Mutations in a minibinder against a luciferase domain-containing protein

The target is a luciferase domain-containing protein, or possibly one domain of it.

Target sequence: MALSSKRSWIDELLAWPGVTRHPHRFGGIELRFDGREIGHLHGERLADLLFPKPVRDRLLAEGRAKPHHIVPDSGWVSFYIDSEEDIVQAVELFRLKYDLMTAKRNERSAGEET

Starting binder sequence: SKELSEEDEEDIKEHAMEAVLSYLHYMGIKGVSYEEVKKMVEKEYKKYRKEYGYNPEVEPPEDFVRKVYEKYKKQ

All structures are predictions, and every binding outcome is computed from their interfaces rather than measured.

Round 1 mutates the binder's Ala19 to Gln, Ser22 to Glu and Glu59 to Asp, a set that is expected to hurt binding. In helix 1, Gln19 rests against target Arg25. Glu22 gives up target Phe26 for Ile70, a salt bridge to Arg25 and a hydrogen bond to His42, but approaches the acidic Asp48. That repulsion may offset the gains, although no mutation is isolated. Loop residue 59 leaves the interface. The starting design remains the incumbent.

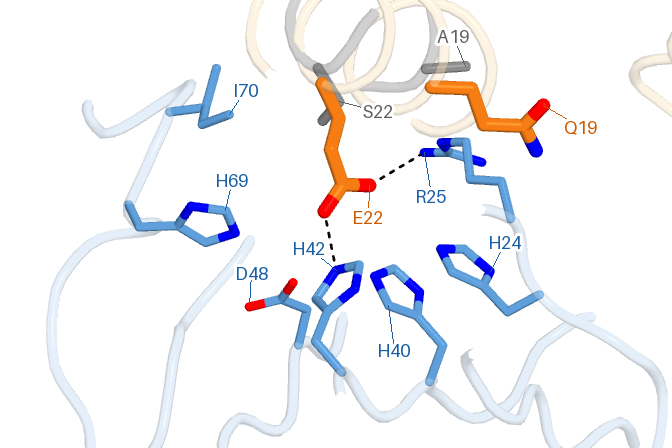
Ser22 to Glu and Ala19 to Gln near target Arg25, His42, Asp48 and Ile70, with old side chains gray, new ones orange and target residues blue. Only one of the repeated predictions is pictured each time, with dashes for its possible hydrogen bonds; the description keeps to bonds found in a majority of the models.

Round 2 changes Asp63 to Ser in helix 3. This is expected to help, and the variant becomes the incumbent. Neither residue holds a contact with the target, so the contacts do not explain the gain.

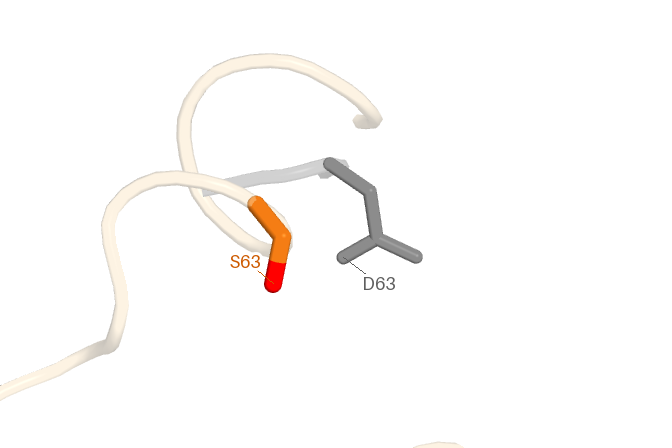
Asp63 to Ser, with no target residue close enough to draw.

In round 3, Ser5 to Arg, Glu18 to Lys and Ser22 to Glu are together expected to help, and all are carried forward. Glu18 pairs with target Arg25 but lies near Asp48; Lys18 reverses this, forming a salt bridge with Asp48 while keeping the hydrogen bond to His40. Glu22 takes over the bridge to Arg25 and the hydrogen bond to His68. Arg5 only grazes target Arg108, and the binder shifts position. Lys18 plausibly eases the crowding of negative charge that Glu22 meets in round 1, though credit cannot be divided.

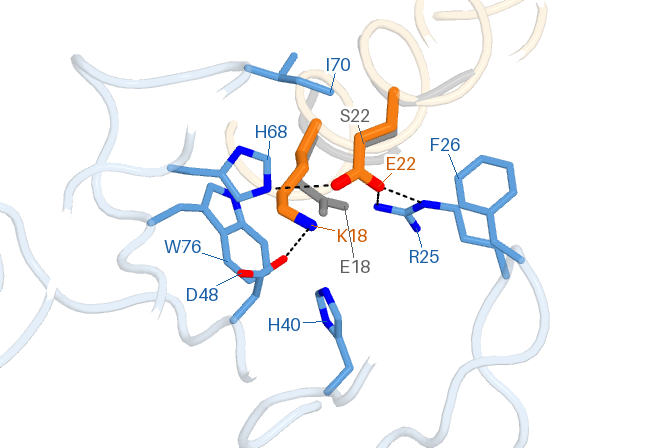
Glu18 to Lys and Ser22 to Glu among target Arg25, Phe26, His40, Asp48 and His68.

Round 4 combines Glu22 to Asp, Tyr23 to Arg and, in helix 2, Tyr52 to Lys. They are expected to hurt badly, and the incumbent stays. The variant cannot be placed reliably on the target. The shorter Asp22 may fail to reach target Arg25, and Lys52 puts a positive charge where tyrosine lies against target Arg36, but both explanations are conjecture.

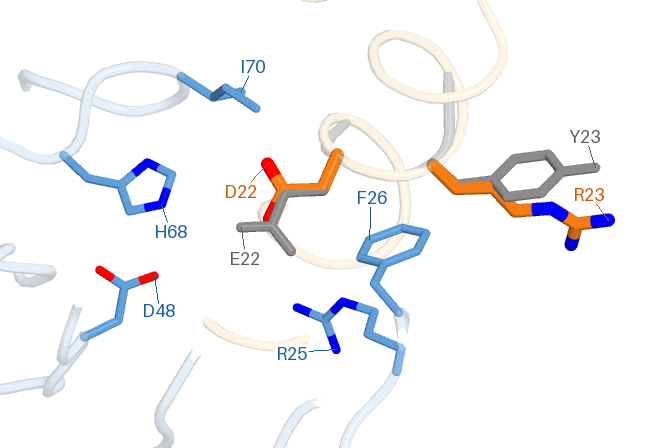
Glu22 to Asp and Tyr23 to Arg, overlaid on the earlier pose beside target Arg25, Phe26 and His68.

Round 5 tests His15 to Phe alone, which is expected to hurt severely and is dropped. Phe15 retains the histidine's contacts with target Glu37 and Trp76 and adds Leu50. However, the binder moves, and its Glu14 loses a hydrogen bond to the backbone of target Gly75. The larger, nonpolar ring may fit poorly beside Glu37.

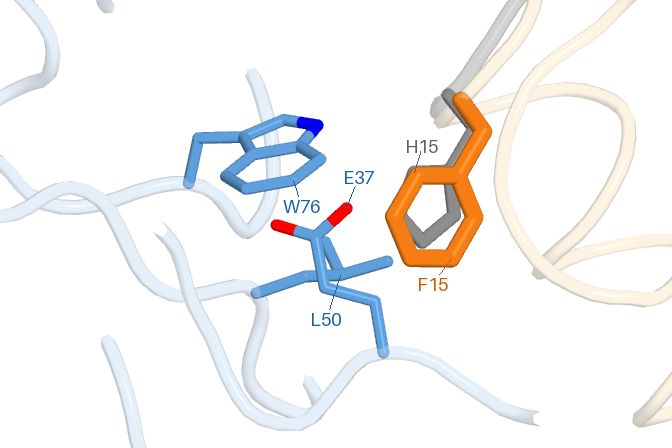
His15 to Phe beside target Glu37, Leu50 and Trp76.

Round 6 pairs His15 to Phe with Lys2 to Glu. Again the change is expected to hurt greatly, leaving the incumbent in place. Loop residue 2 has no lasting contact in either form, and Phe15 meets the same neighbors as before, while binder Glu51 loses its salt bridge to target Arg32. Given round 5, phenylalanine is the likelier cause.

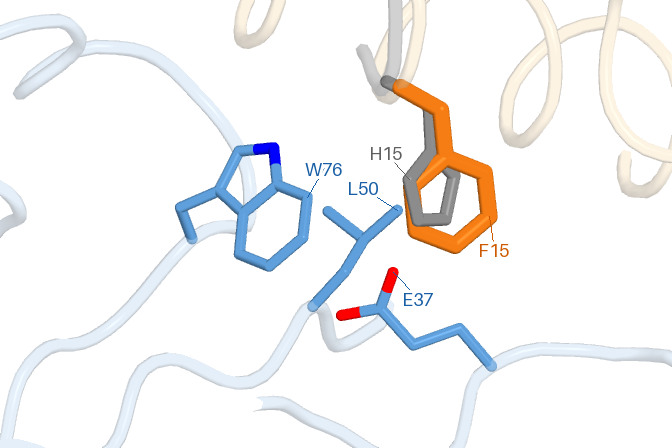
His15 to Phe with target Glu37, Leu50 and Trp76.

Round 7 introduces His15 to Met, Met17 to Trp and Lys18 to Met. These are expected to hurt substantially and are discarded. Met15 adds contact with target Leu50, but Trp17 lets go of Val71 and the binder shifts. Met18 still touches target His68, Val71 and Trp76, yet cannot bond to Asp48 or His40, suggesting that nonpolar contact alone serves this position poorly.

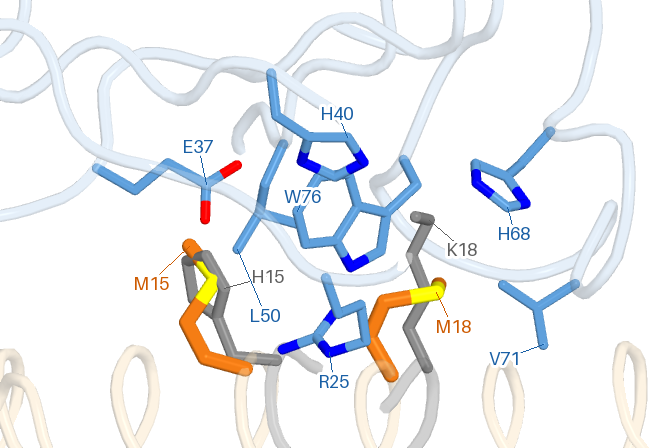
Lys18 to Met and His15 to Met near target Glu37, His40, His68, Val71 and Trp76.

Round 8 makes the single mutation His15 to Leu. It is expected to hurt a great deal, so His15 stays. The histidine lies against target Glu37 and Trp76, but the variant has no dependable binding pose from which to read a cause.

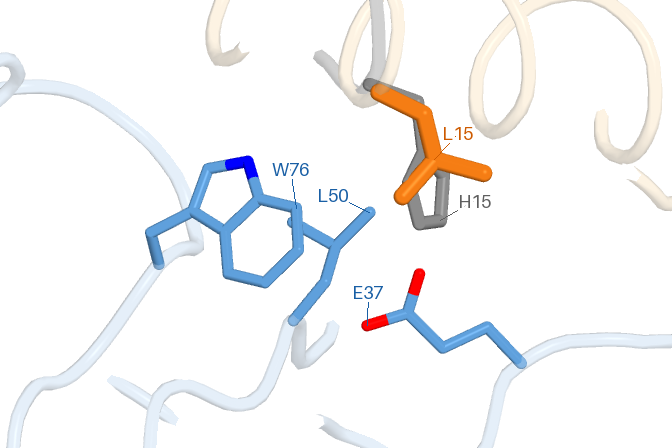
His15 to Leu, shown with target Glu37, Leu50 and Trp76.

Round 9 brings Asp8 to Tyr, Glu14 to Ile and Glu51 to Arg, which are expected to hurt and are not retained. Tyr8 forfeits salt bridges to target Arg36 and Lys104. Ile14 touches target Leu50 and Trp76 but lacks the glutamate's hydrogen bonds to Gly75 and Trp76. Arg51 pairs with target Glu30 while facing the like-charged Arg32. The lost polar bonds probably outweigh the new contacts.

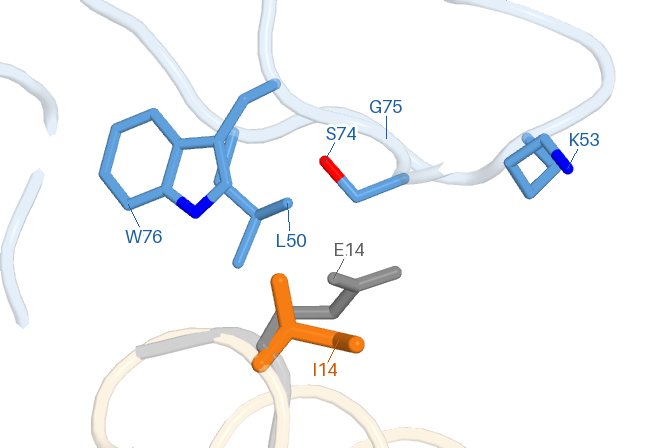
Glu14 to Ile beside target Leu50, Ser74, Gly75 and Trp76.

In round 10, Glu7 to Asp, Lys18 to Gly and Glu51 to Gln are expected to hurt heavily; the incumbent holds. Residue 7 only brushes target Lys104 either way, and Gln51 loses the salt bridge to Arg32. Gly18 abandons target Asp48, His40 and His68, and the binder repositions. Stripping away this central side chain, with a residue that also disfavors helices, is a plausible cause.

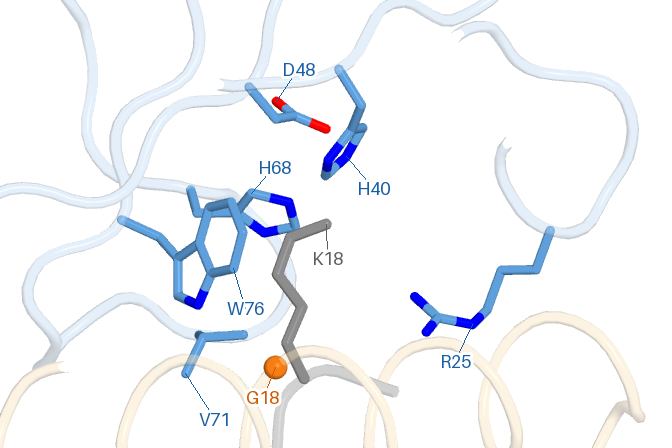
Lys18 to Gly amid target His40, Asp48, His68, Val71 and Trp76.

Round 11 changes Met27 to Gly in helix 1 and Lys67 to Glu in helix 3. The pair is expected to help and joins the incumbent. Neither position engages the target, before or after. Elsewhere, binder Tyr23 settles against target Phe26 and binder Tyr48 gains a hydrogen bond to target Arg25, so the benefit may be indirect.

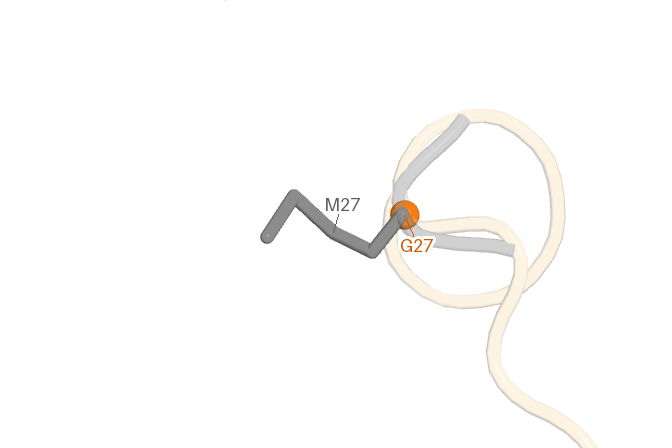
Met27 to Gly, with no target residue within drawing range.

Round 12 applies His15 to Leu to this incumbent. It is expected to make little difference and is not adopted. Leu15 keeps target Trp76 and exchanges Glu37 for Leu50, while binder Tyr48 loses its hydrogen bond. The contrast with round 8 suggests that tolerance for leucine depends on the rest of the binder.

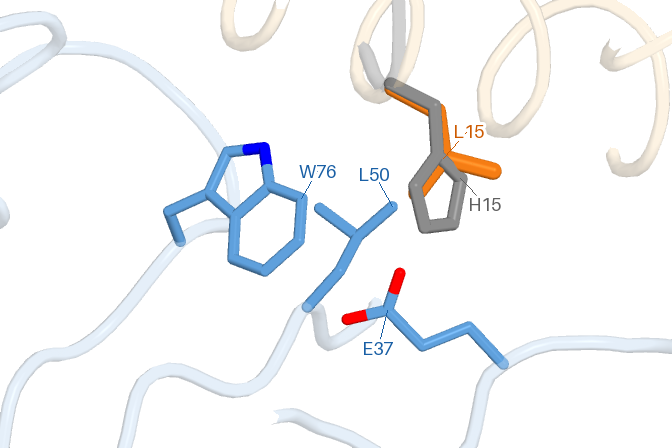
His15 to Leu next to target Glu37, Leu50 and Trp76.

Round 13 tries Arg5 to Phe and Met17 to Ile, which are expected neither to help nor to hurt, so the incumbent stands. Phe5 lies along target Arg108 as the arginine does. Ile17 loses target Val71, while binder Asp8 gains a salt bridge to Arg108. These changes may cancel, or both positions may be permissive.

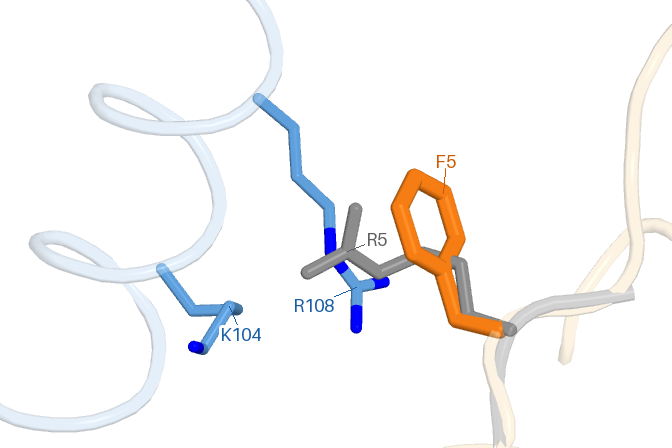
Arg5 to Phe near target Lys104 and Arg108.

In round 14, Ala19 to Gly, His25 to Gln and Gln75 to Glu are expected to hurt and are set aside. Gly19 still skims target Arg25, and Gln25 preserves contact with Ile70, while the binder's terminal Glu75 loses a faint one. Binder Glu22 and Tyr26 lose hydrogen bonds to target His68 and His69, perhaps because glycine loosens helix 1.

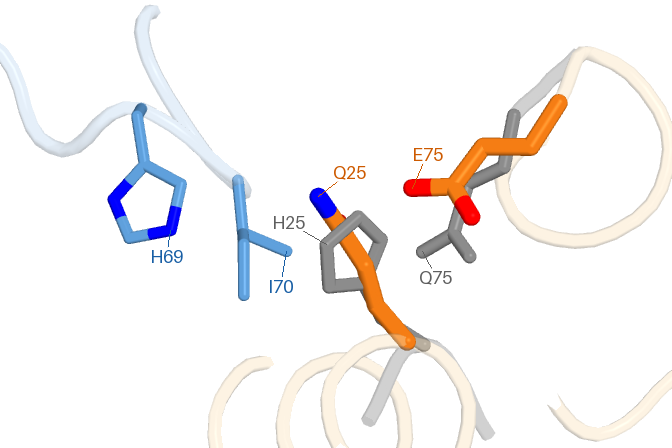
His25 to Gln and Gln75 to Glu by target His69 and Ile70.

Round 15 mutates Asp11 to Leu, Leu21 to Ile and Glu51 to Pro. The combination is expected to hurt sharply and is not kept. Leu11 maintains contact with target Leu50, and Ile21 sits more firmly against Ile70 and Val71. Pro51 touches target Arg36 but loses the bridge to Arg32 and may distort helix 2, though its share of the loss is unknown.

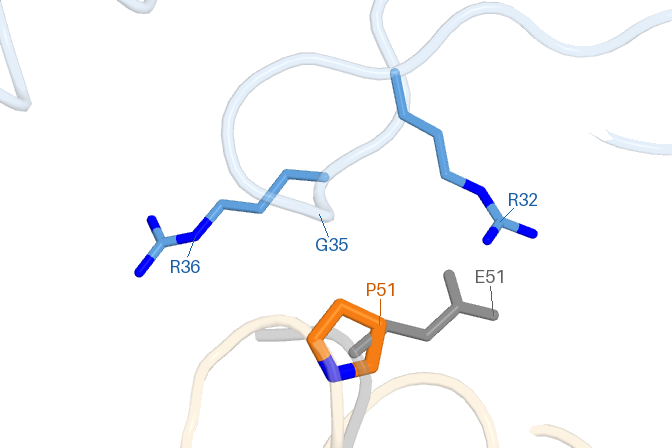
Glu51 to Pro near target Arg32, Gly35 and Arg36.

Round 16 isolates Glu7 to Asp, which is expected to leave binding essentially unchanged; Glu7 stays. Asp7 turns a glancing contact with target Lys104 into a salt bridge, but binder Arg5 leaves Arg108 and approaches the like-charged Lys104, possibly cancelling the gain.

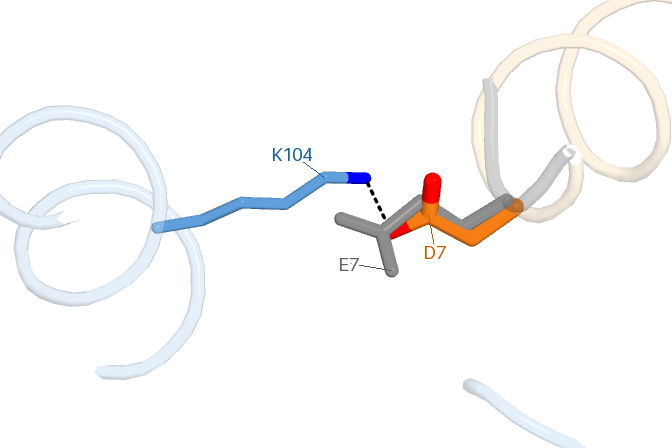
Glu7 to Asp beside target Lys104.

The best design is the incumbent from round 11, carrying Ser5 to Arg, Glu18 to Lys, Ser22 to Glu, Met27 to Gly, Asp63 to Ser and Lys67 to Glu. It is predicted to bind far better than the starting design, with a confidently modelled interface.

Final binder sequence: SKELREEDEEDIKEHAMKAVLEYLHYGGIKGVSYEEVKKMVEKEYKKYRKEYGYNPEVEPPESFVREVYEKYKKQ

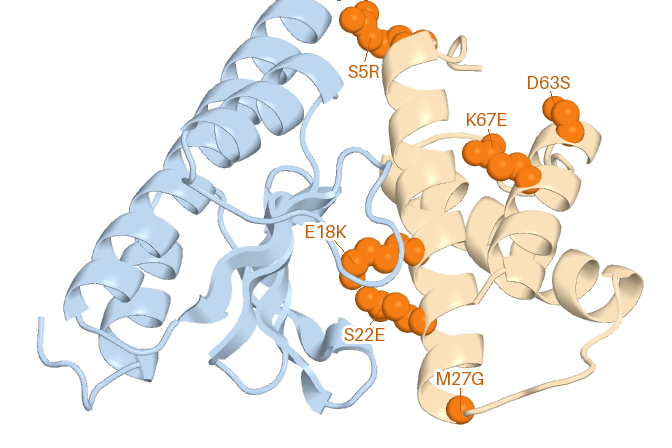
The final complex, with the target pale blue, the binder pale orange and side chains that differ from the start as orange spheres.

The predictions favor an interface carried by binder helix 1, with a long basic residue at 18 for target Asp48 and His40 paired with glutamate at 22 for target Arg25 and His68. They also favor glutamate at 14 for the backbone of target Gly75, histidine at 15 against Glu37 and Trp76, and tyrosines at 23 and 26 against Phe26. Acidic residues at 8 and 51 complement target Arg36 and Arg32, while tyrosines at 48 and 52 engage Arg25 and Arg36. Most of these preferences rest on modelled contacts and combined mutations. Binder positions 5, 7 and 17 appear more tolerant, and positions outside the interface can matter. The predictions argue against phenylalanine at 15 and, less directly, against removing the charges at 14, 18 or 51, shortening Glu22, or placing glycine or proline at 18, 19 or 51.